# Mutating a nanobody against SH3 domain-binding glutamic acid-rich-like protein 2-A

The target is SH3 domain-binding glutamic acid-rich-like protein 2-A, from Gnathostomata.

Target sequence: MVIKVFLASSSSFVTIKKRQQEVLQFLEANRIEYEEVDITMLEEMRQWMYKNIPKDRLPGQGNPLPPQIFNDNAYCGDYESFFESKESNTVFLFLQLKARPAQKEL

Starting nanobody, numbered sequentially rather than by an antibody scheme: EVQLVESGGGLVQPGGSLRLSCAASGFTFSRFSMSWVRQAPGKGLEWIGRISIIGTTFYNPSLKSLVTISRDNSKNTLYLQMNSLRAEDTATYYCARGYSGNLGMDYWGQGTTVTVSS

In silico complex, binder last:
Amino acid sequence: MVIKVFLASSSSFVTIKKRQQEVLQFLEANRIEYEEVDITMLEEMRQWMYKNIPKDRLPGQGNPLPPQIFNDNAYCGDYESFFESKESNTVFLFLQLKARPAQKEL
Amino acid sequence: EVQLVESGGGLVQPGGSLRLSCAASGFTFSRFSMSWVRQAPGKGLEWIGRISIIGTTFYNPSLKSLVTISRDNSKNTLYLQMNSLRAEDTATYYCARGYSGNLGMDYWGQGTTVTVSS
């Protein structure tokens, strides 16, 4: 089980850049292992993301915006869902994690 | 073939500054997180920090005020800026390629030696 954060490595929008950084900083501070999945240059990964977000959680207009957070193949949510989970102290439930992962060494 | 070549090491006086470079080849540089690690003579490896594919940096707390990591994806180059150097910063400095994210490191350079001495 590994958290996957779908990201745009190149984005013209400052808000997207800041949101992506916030998610990574949170995961790092809590010692949660994660992969970064770049959807800017990897069309296959972008299409996988679009197909694997449940239809009732897609935006009504346009494409879903990064960051998008998965646990392996299970959708966790977007930035707003992530932020709300921090506000309600339910982040580990949001990430579908039972316990804090062991600290990774060099 | 993945290659990482560090450069910019040398002799520097206490209080000085130095910028190290790591030239990457043989892989798509922009798709990987990159790390700096150092090893002082007779000591173990010490992690310095990492830069993500989106440019977010993470540092060893004991070194955070002394170092800045950056990357230039157009030049396939990783950088380490070091300031206010002290004798304890004498070490061989290695760059390393990570998996995407914080899952570890799989390829290392040969290192470049920095000596801080008056």

Every structure here, and every gain, loss or lack of change, is computed rather than measured.

## R50F and I54R

Problem: What happens when the binder's CDR2 takes both R50F and I54R?

Solution: The modelled interaction gets much weaker, so the starting design remains the incumbent. Binder R50 forms a salt bridge with target E28 and a hydrogen bond to Y34, while binder I54 rests against target L7, S9, Q20 and L24. The variant cannot be placed reliably. Phenylalanine cannot form a salt bridge, and arginine brings charge to a partly hydrophobic patch, so either mutation could be responsible.

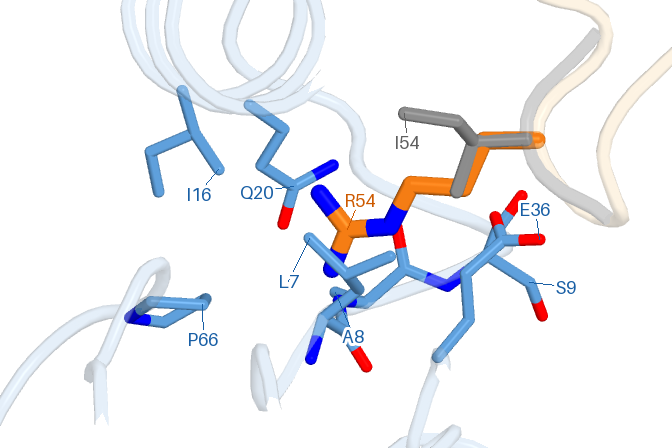
I54R overlaid on the incumbent's pose, with the old side chain gray, the new one orange and target residues, including L7, S9 and Q20, blue. Only one of the repeated predictions is pictured each time, with dashes for its possible hydrogen bonds; a bond that most other predictions lack is treated as absent in the text.

## L103W and G104Q

Problem: How does the binder fare with two larger CDR3 residues, L103W and G104Q?

Solution: The pair is expected to hurt and is dropped. Binder L103 lies against target V2, E33, Y34 and E35, whereas W103 keeps only E33, which Q104 merely grazes. Binder N102 also loses its hydrogen bond to the target's I32 backbone and its packing on E33. The added bulk may unsettle the loop.

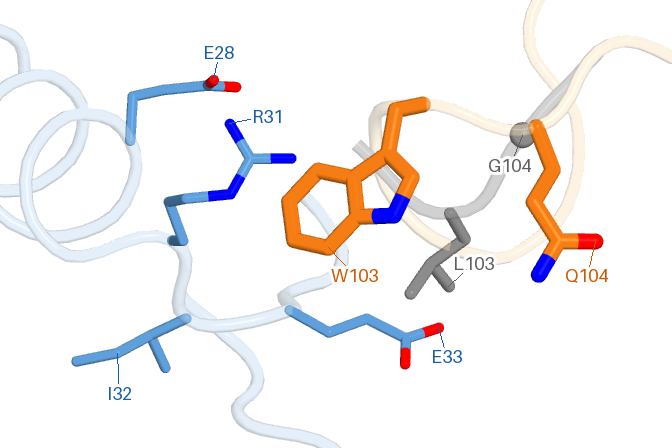
L103W and G104Q near target E28, R31, I32 and E33, with the old binder overlaid on the new pose.

## G101N

Problem: G101N gives a CDR3 glycine a polar side chain. What follows?

Solution: Predicted binding falls sharply, and glycine stays. Binder G101 only brushes target Y34, E35 and E36, and no dependable pose emerges with asparagine. The loop may lack room for a side chain here, or need a backbone shape that glycine adopts easily.

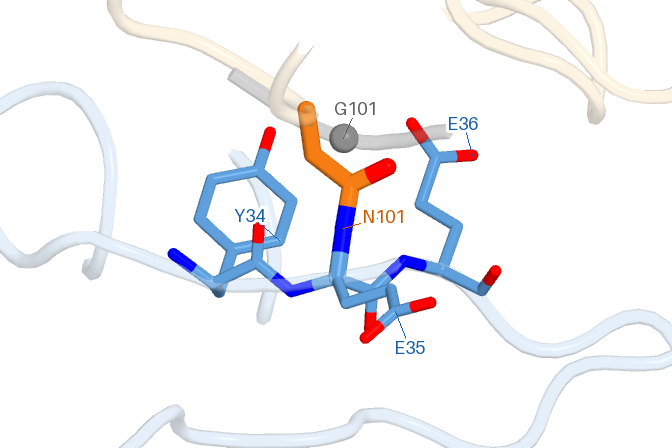
G101N beside target Y34, E35 and E36.

## R31L

Problem: What comes of R31L, which trades a charge in the binder's CDR1 for a hydrophobic group?

Solution: The modelled interaction gets stronger, and this variant becomes the incumbent. Binder R31 packs only against target L42, while L31 reaches D38, M41 and L42. Leucine plausibly suits the nonpolar surface of M41 and L42 better than a long, charged side chain does.

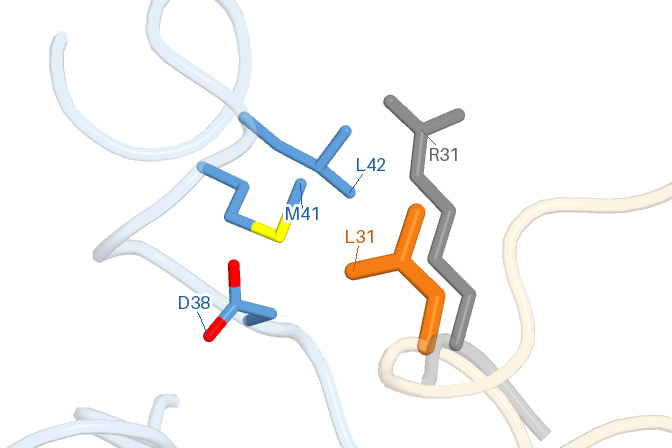
R31L beside target D38, M41 and L42.

## N102S

Problem: N102S shortens a polar side chain in CDR3. How does the design respond?

Solution: This mutation is expected to hurt badly and is not kept. Binder N102 hydrogen-bonds to target E28 and the backbones of I32 and Y34, packs against E33 and Y34, and pairs its own backbone with that of Y34. S102 retains only the packing on Y34. Serine probably lacks the reach of asparagine's amide and its two bonding groups.

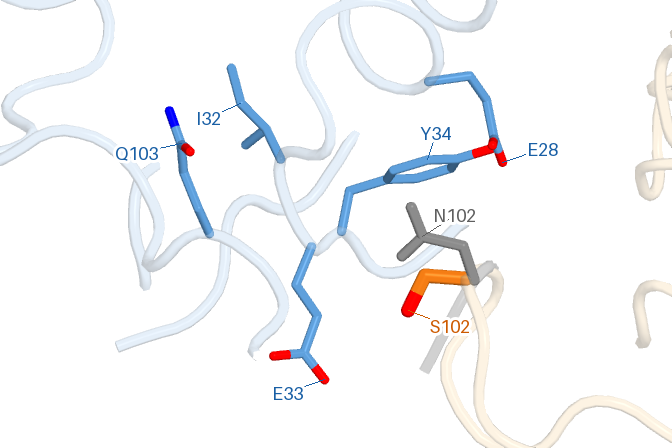
N102S among target E28, I32, E33 and Y34.

## S52K

Problem: What is the effect of placing a positive charge in CDR2 through S52K?

Solution: A far weaker modelled interaction results, and the incumbent holds. Binder S52 now makes only light contact with target L24 and E36. The lysine variant has no trustworthy pose. Although a glutamate is nearby, lysine may be too long to fit.

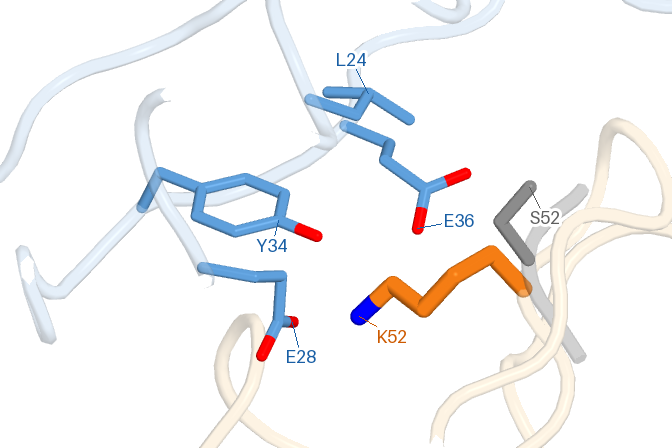
S52K near target L24, E28, Y34 and E36.

## F58N and L103K

Problem: F58N in CDR2 and L103K in CDR3 make two hydrophobic positions polar. What is the result?

Solution: Together they are expected to hurt greatly, and neither is carried forward. In the incumbent, binder F58 covers target helix residues L24, Q25 and E28, and binder L103 meets target E33 and E35. The variant's placement is uncertain. Lost packing is a likely cause, though the two mutations cannot be judged separately.

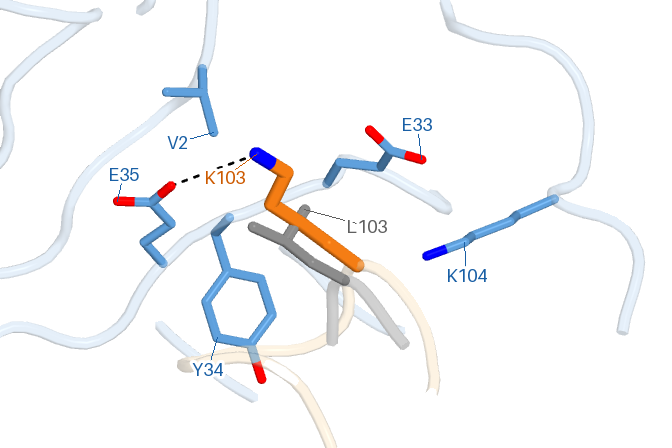
L103K near target V2, E33, Y34 and E35.

## N102D

Problem: What does N102D do by turning a CDR3 amide into a similarly sized acid?

Solution: The modelled interaction becomes much weaker, so asparagine remains. No reliable pose is found, but chemistry suggests a reason. Aspartate cannot donate the side-chain hydrogen bonds that binder N102 offers target E28 and the nearby backbone, and its charge would repel E28.

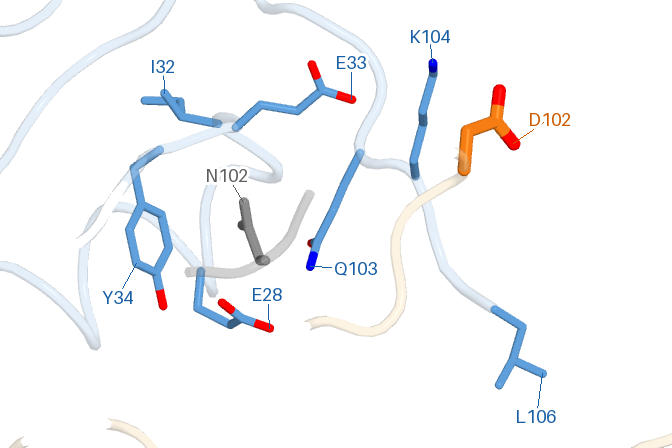
N102D overlaid on the incumbent's pose, near target E28, I32, E33 and Y34.

## N102Y

Problem: How does an aromatic ring fare at the same position, in N102Y?

Solution: It is expected to hurt severely and is discarded. Y102 leans on target E28 and R31 but makes none of asparagine's hydrogen bonds. Binder R50 gains a salt bridge with target E36, while binder L103 loses its contact with target E35. The new bridge apparently cannot make up for the missing network.

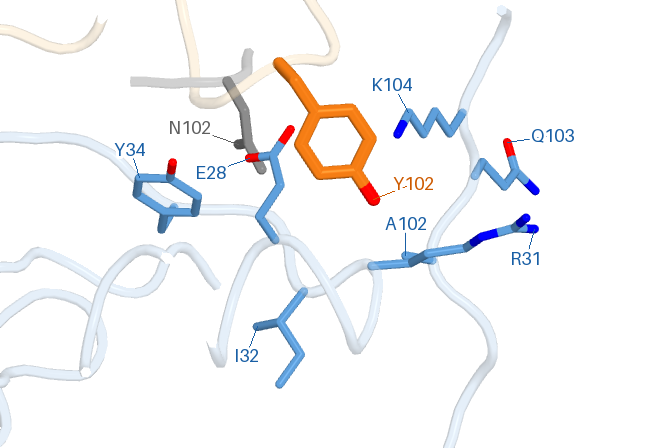
N102Y among target E28, R31, I32 and Y34.

## S33D

Problem: S33D adds a negative charge to the binder's CDR1. What happens?

Solution: Predicted binding drops steeply, leaving the incumbent in place. Binder S33 just reaches target E36, and the aspartate variant yields no convincing pose. A larger, acidic side chain may both crowd and repel that glutamate.

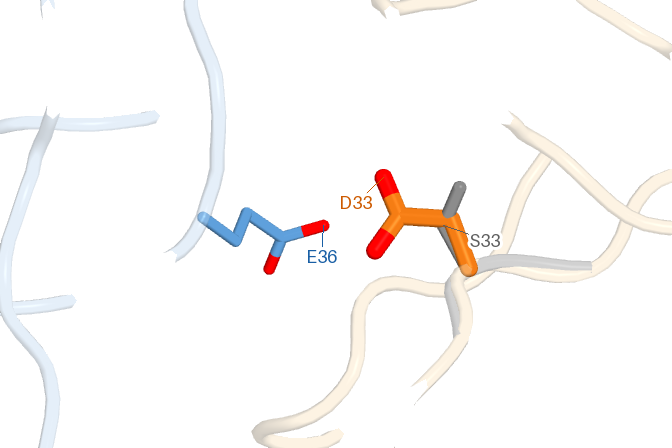
S33D overlaid on the incumbent's pose, beside target E36.

## L103Y

Problem: What changes when CDR3 takes L103Y alone?

Solution: The modelled interaction gets weaker, and leucine is retained. Binder L103 packs against target E33 and E35, but Y103 contacts only E33. Binder S100 also loses its packing on target E35, as does binder N102 on target E33. The ring seems to disturb how its neighbours sit.

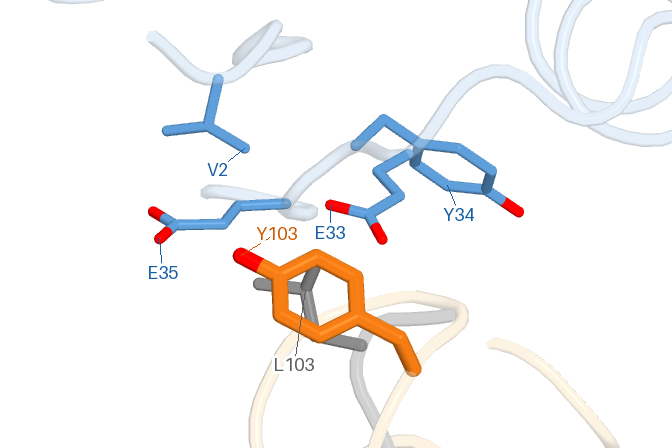
L103Y near target V2, E33, Y34 and E35.

## T56Q and G101Y

Problem: How does the design respond to T56Q in CDR2 with G101Y in CDR3?

Solution: The combination is expected to hurt a great deal and is set aside. Binder T56 rests on target Q21, and binder G101 skims the target strand from Y34 to E36. The variant cannot be positioned with confidence. The result echoes G101N, although T56Q may contribute too.

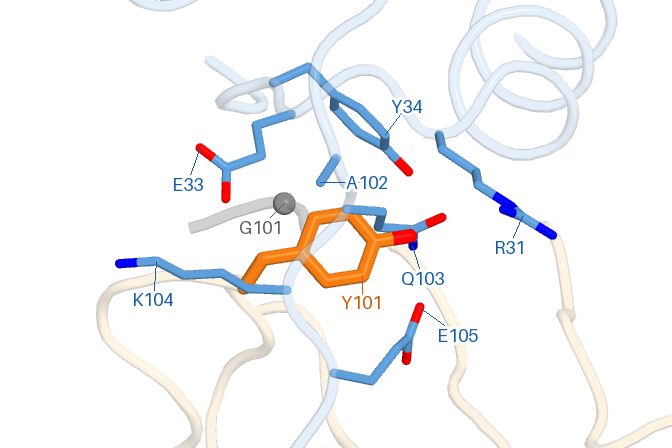
G101Y overlaid on the incumbent's pose, near target R31, E33, Y34 and Q103.

## S33R and I53Y

Problem: What follows from enlarging both CDR1 and CDR2 side chains with S33R and I53Y?

Solution: The modelled interaction weakens drastically, and the incumbent stands. Binder I53 packs against target L7, E36 and D38 and makes a backbone hydrogen bond to E36, which binder S33 lightly touches. No credible pose shows the new contacts. Arginine could in principle pair with E36, but two larger residues may overcrowd this spot.

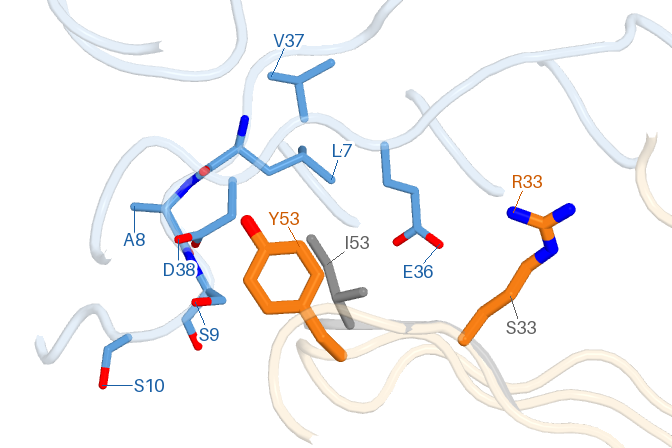
I53Y and S33R overlaid on the incumbent's pose, near target L7, E36 and D38.

## S30I and S100G

Problem: Two serines change, through S30I in CDR1 and S100G in CDR3. What is the outcome?

Solution: The pair is expected to help, and both join R31L in the new incumbent. Binder S30 hardly meets target M41, whereas I30 packs against it. Binder S100 rests on target E35, while G100 only grazes Y34 and E35. Extra hydrophobic contact, a more accommodating loop or both could explain the gain, since neither mutation is tested alone.

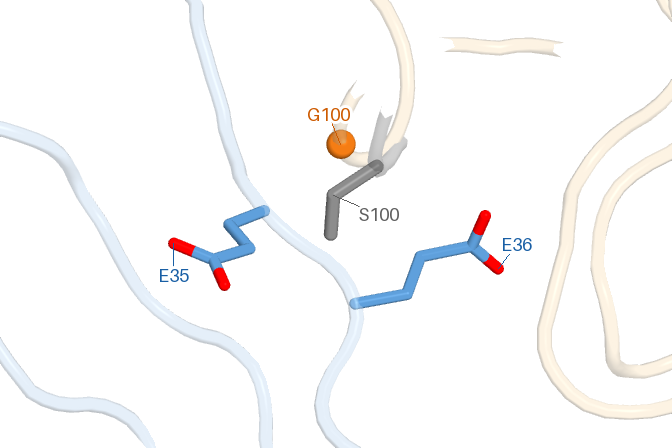
S100G beside target E35 and E36.

## L31Y

Problem: What does L31Y, an aromatic replacement in CDR1, do to this incumbent?

Solution: It makes the modelled interaction weaker, so L31 stays. Leucine here contacts target D38 and L42, while tyrosine contacts M41 and L42. Binder T56 also loses its packing on target Q21, which suggests that the ring shifts the binder's seating.

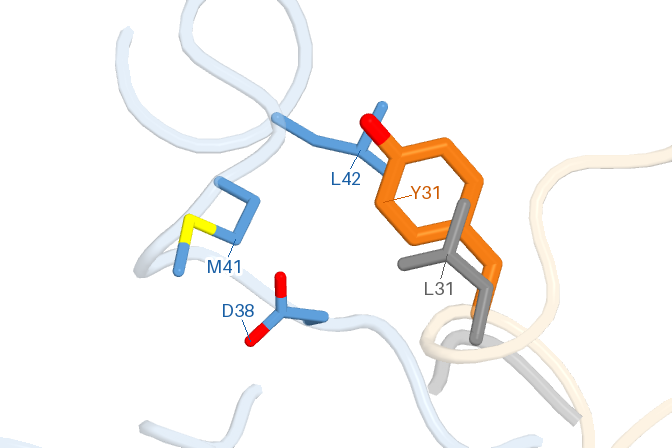
L31Y beside target D38, M41 and L42.

## F32Y and L103F

Problem: How do F32Y in CDR1 and L103F in CDR3 fare together?

Solution: They are expected to hurt and are not adopted. Binder position 32 has no lasting target contact with either residue. Binder L103 meets target E33 and Y34, but F103 keeps only E33. Binder N102 again loses its hydrogen bond to the target's I32 backbone and its packing on E33. The resemblance to the other rings at 103 points to L103F, without clearing F32Y.

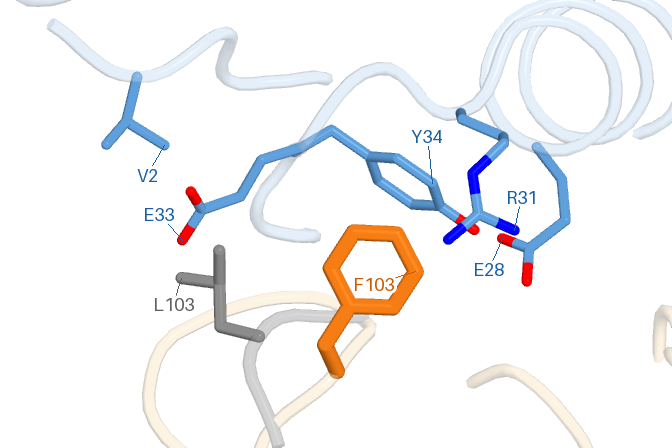
L103F near target V2, E28, E33 and Y34.

## S33A

Problem: What happens when S33A removes a hydroxyl from CDR1?

Solution: The modelled interaction stays about the same, and the incumbent keeps its serine. Both side chains make only glancing contact with target E36. Set beside the aspartate and arginine variants, this suggests that small size matters more here than the hydroxyl.

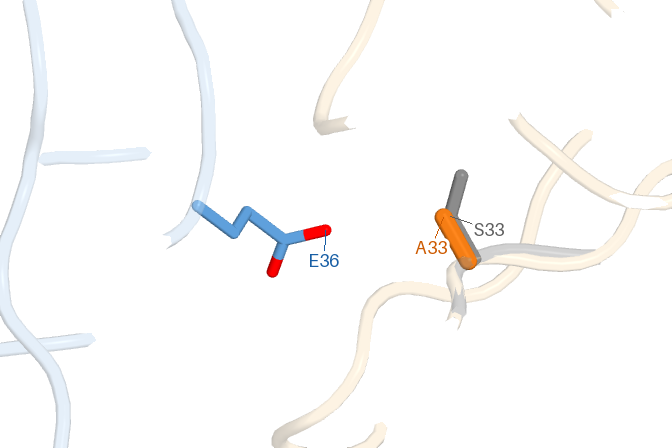
S33A beside target E36.

## The resulting design

The best design carries S30I, R31L and S100G. Its modelled interaction is much stronger than the starting design's, and its interface is predicted with moderate confidence.

Final sequence: EVQLVESGGGLVQPGGSLRLSCAASGFTFILFSMSWVRQAPGKGLEWIGRISIIGTTFYNPSLKSLVTISRDNSKNTLYLQMNSLRAEDTATYYCARGYGGNLGMDYWGQGTTVTVSS

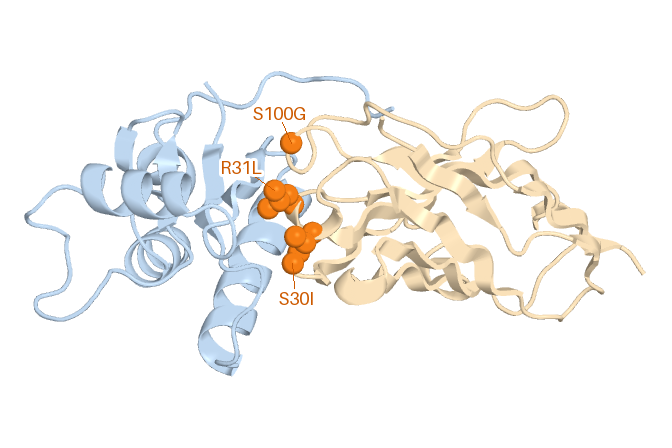
The whole final complex, with the target pale blue, the binder pale orange and the side chains that differ from the start as orange spheres.

## What this target wants from a binder

In CDR3, the predictions favor asparagine at binder position 102, where it bonds to target E28 and the I32 and Y34 backbones. Serine, aspartate and tyrosine all fall far short. Glycine is preferred at 101 and leucine at 103.

In CDR1, they favor aliphatic side chains against target M41 and L42. Leucine at 31 outperforms arginine and tyrosine, while isoleucine at 30 is supported only together with glycine at 100.

In CDR2, the favored design pairs binder R50 with target E28, and lays hydrophobic I53, I54 and F58 across the surface around target L7 and L24. These positions change only in double mutants, so their individual importance is inferred.

The predictions argue against rings at binder position 103, larger charged residues at 33 and 52, and replacing glycine at 101. Despite the target's many acidic residues, every variant that introduces lysine or arginine is expected to bind much more weakly, so fit appears to matter more than adding opposite charge.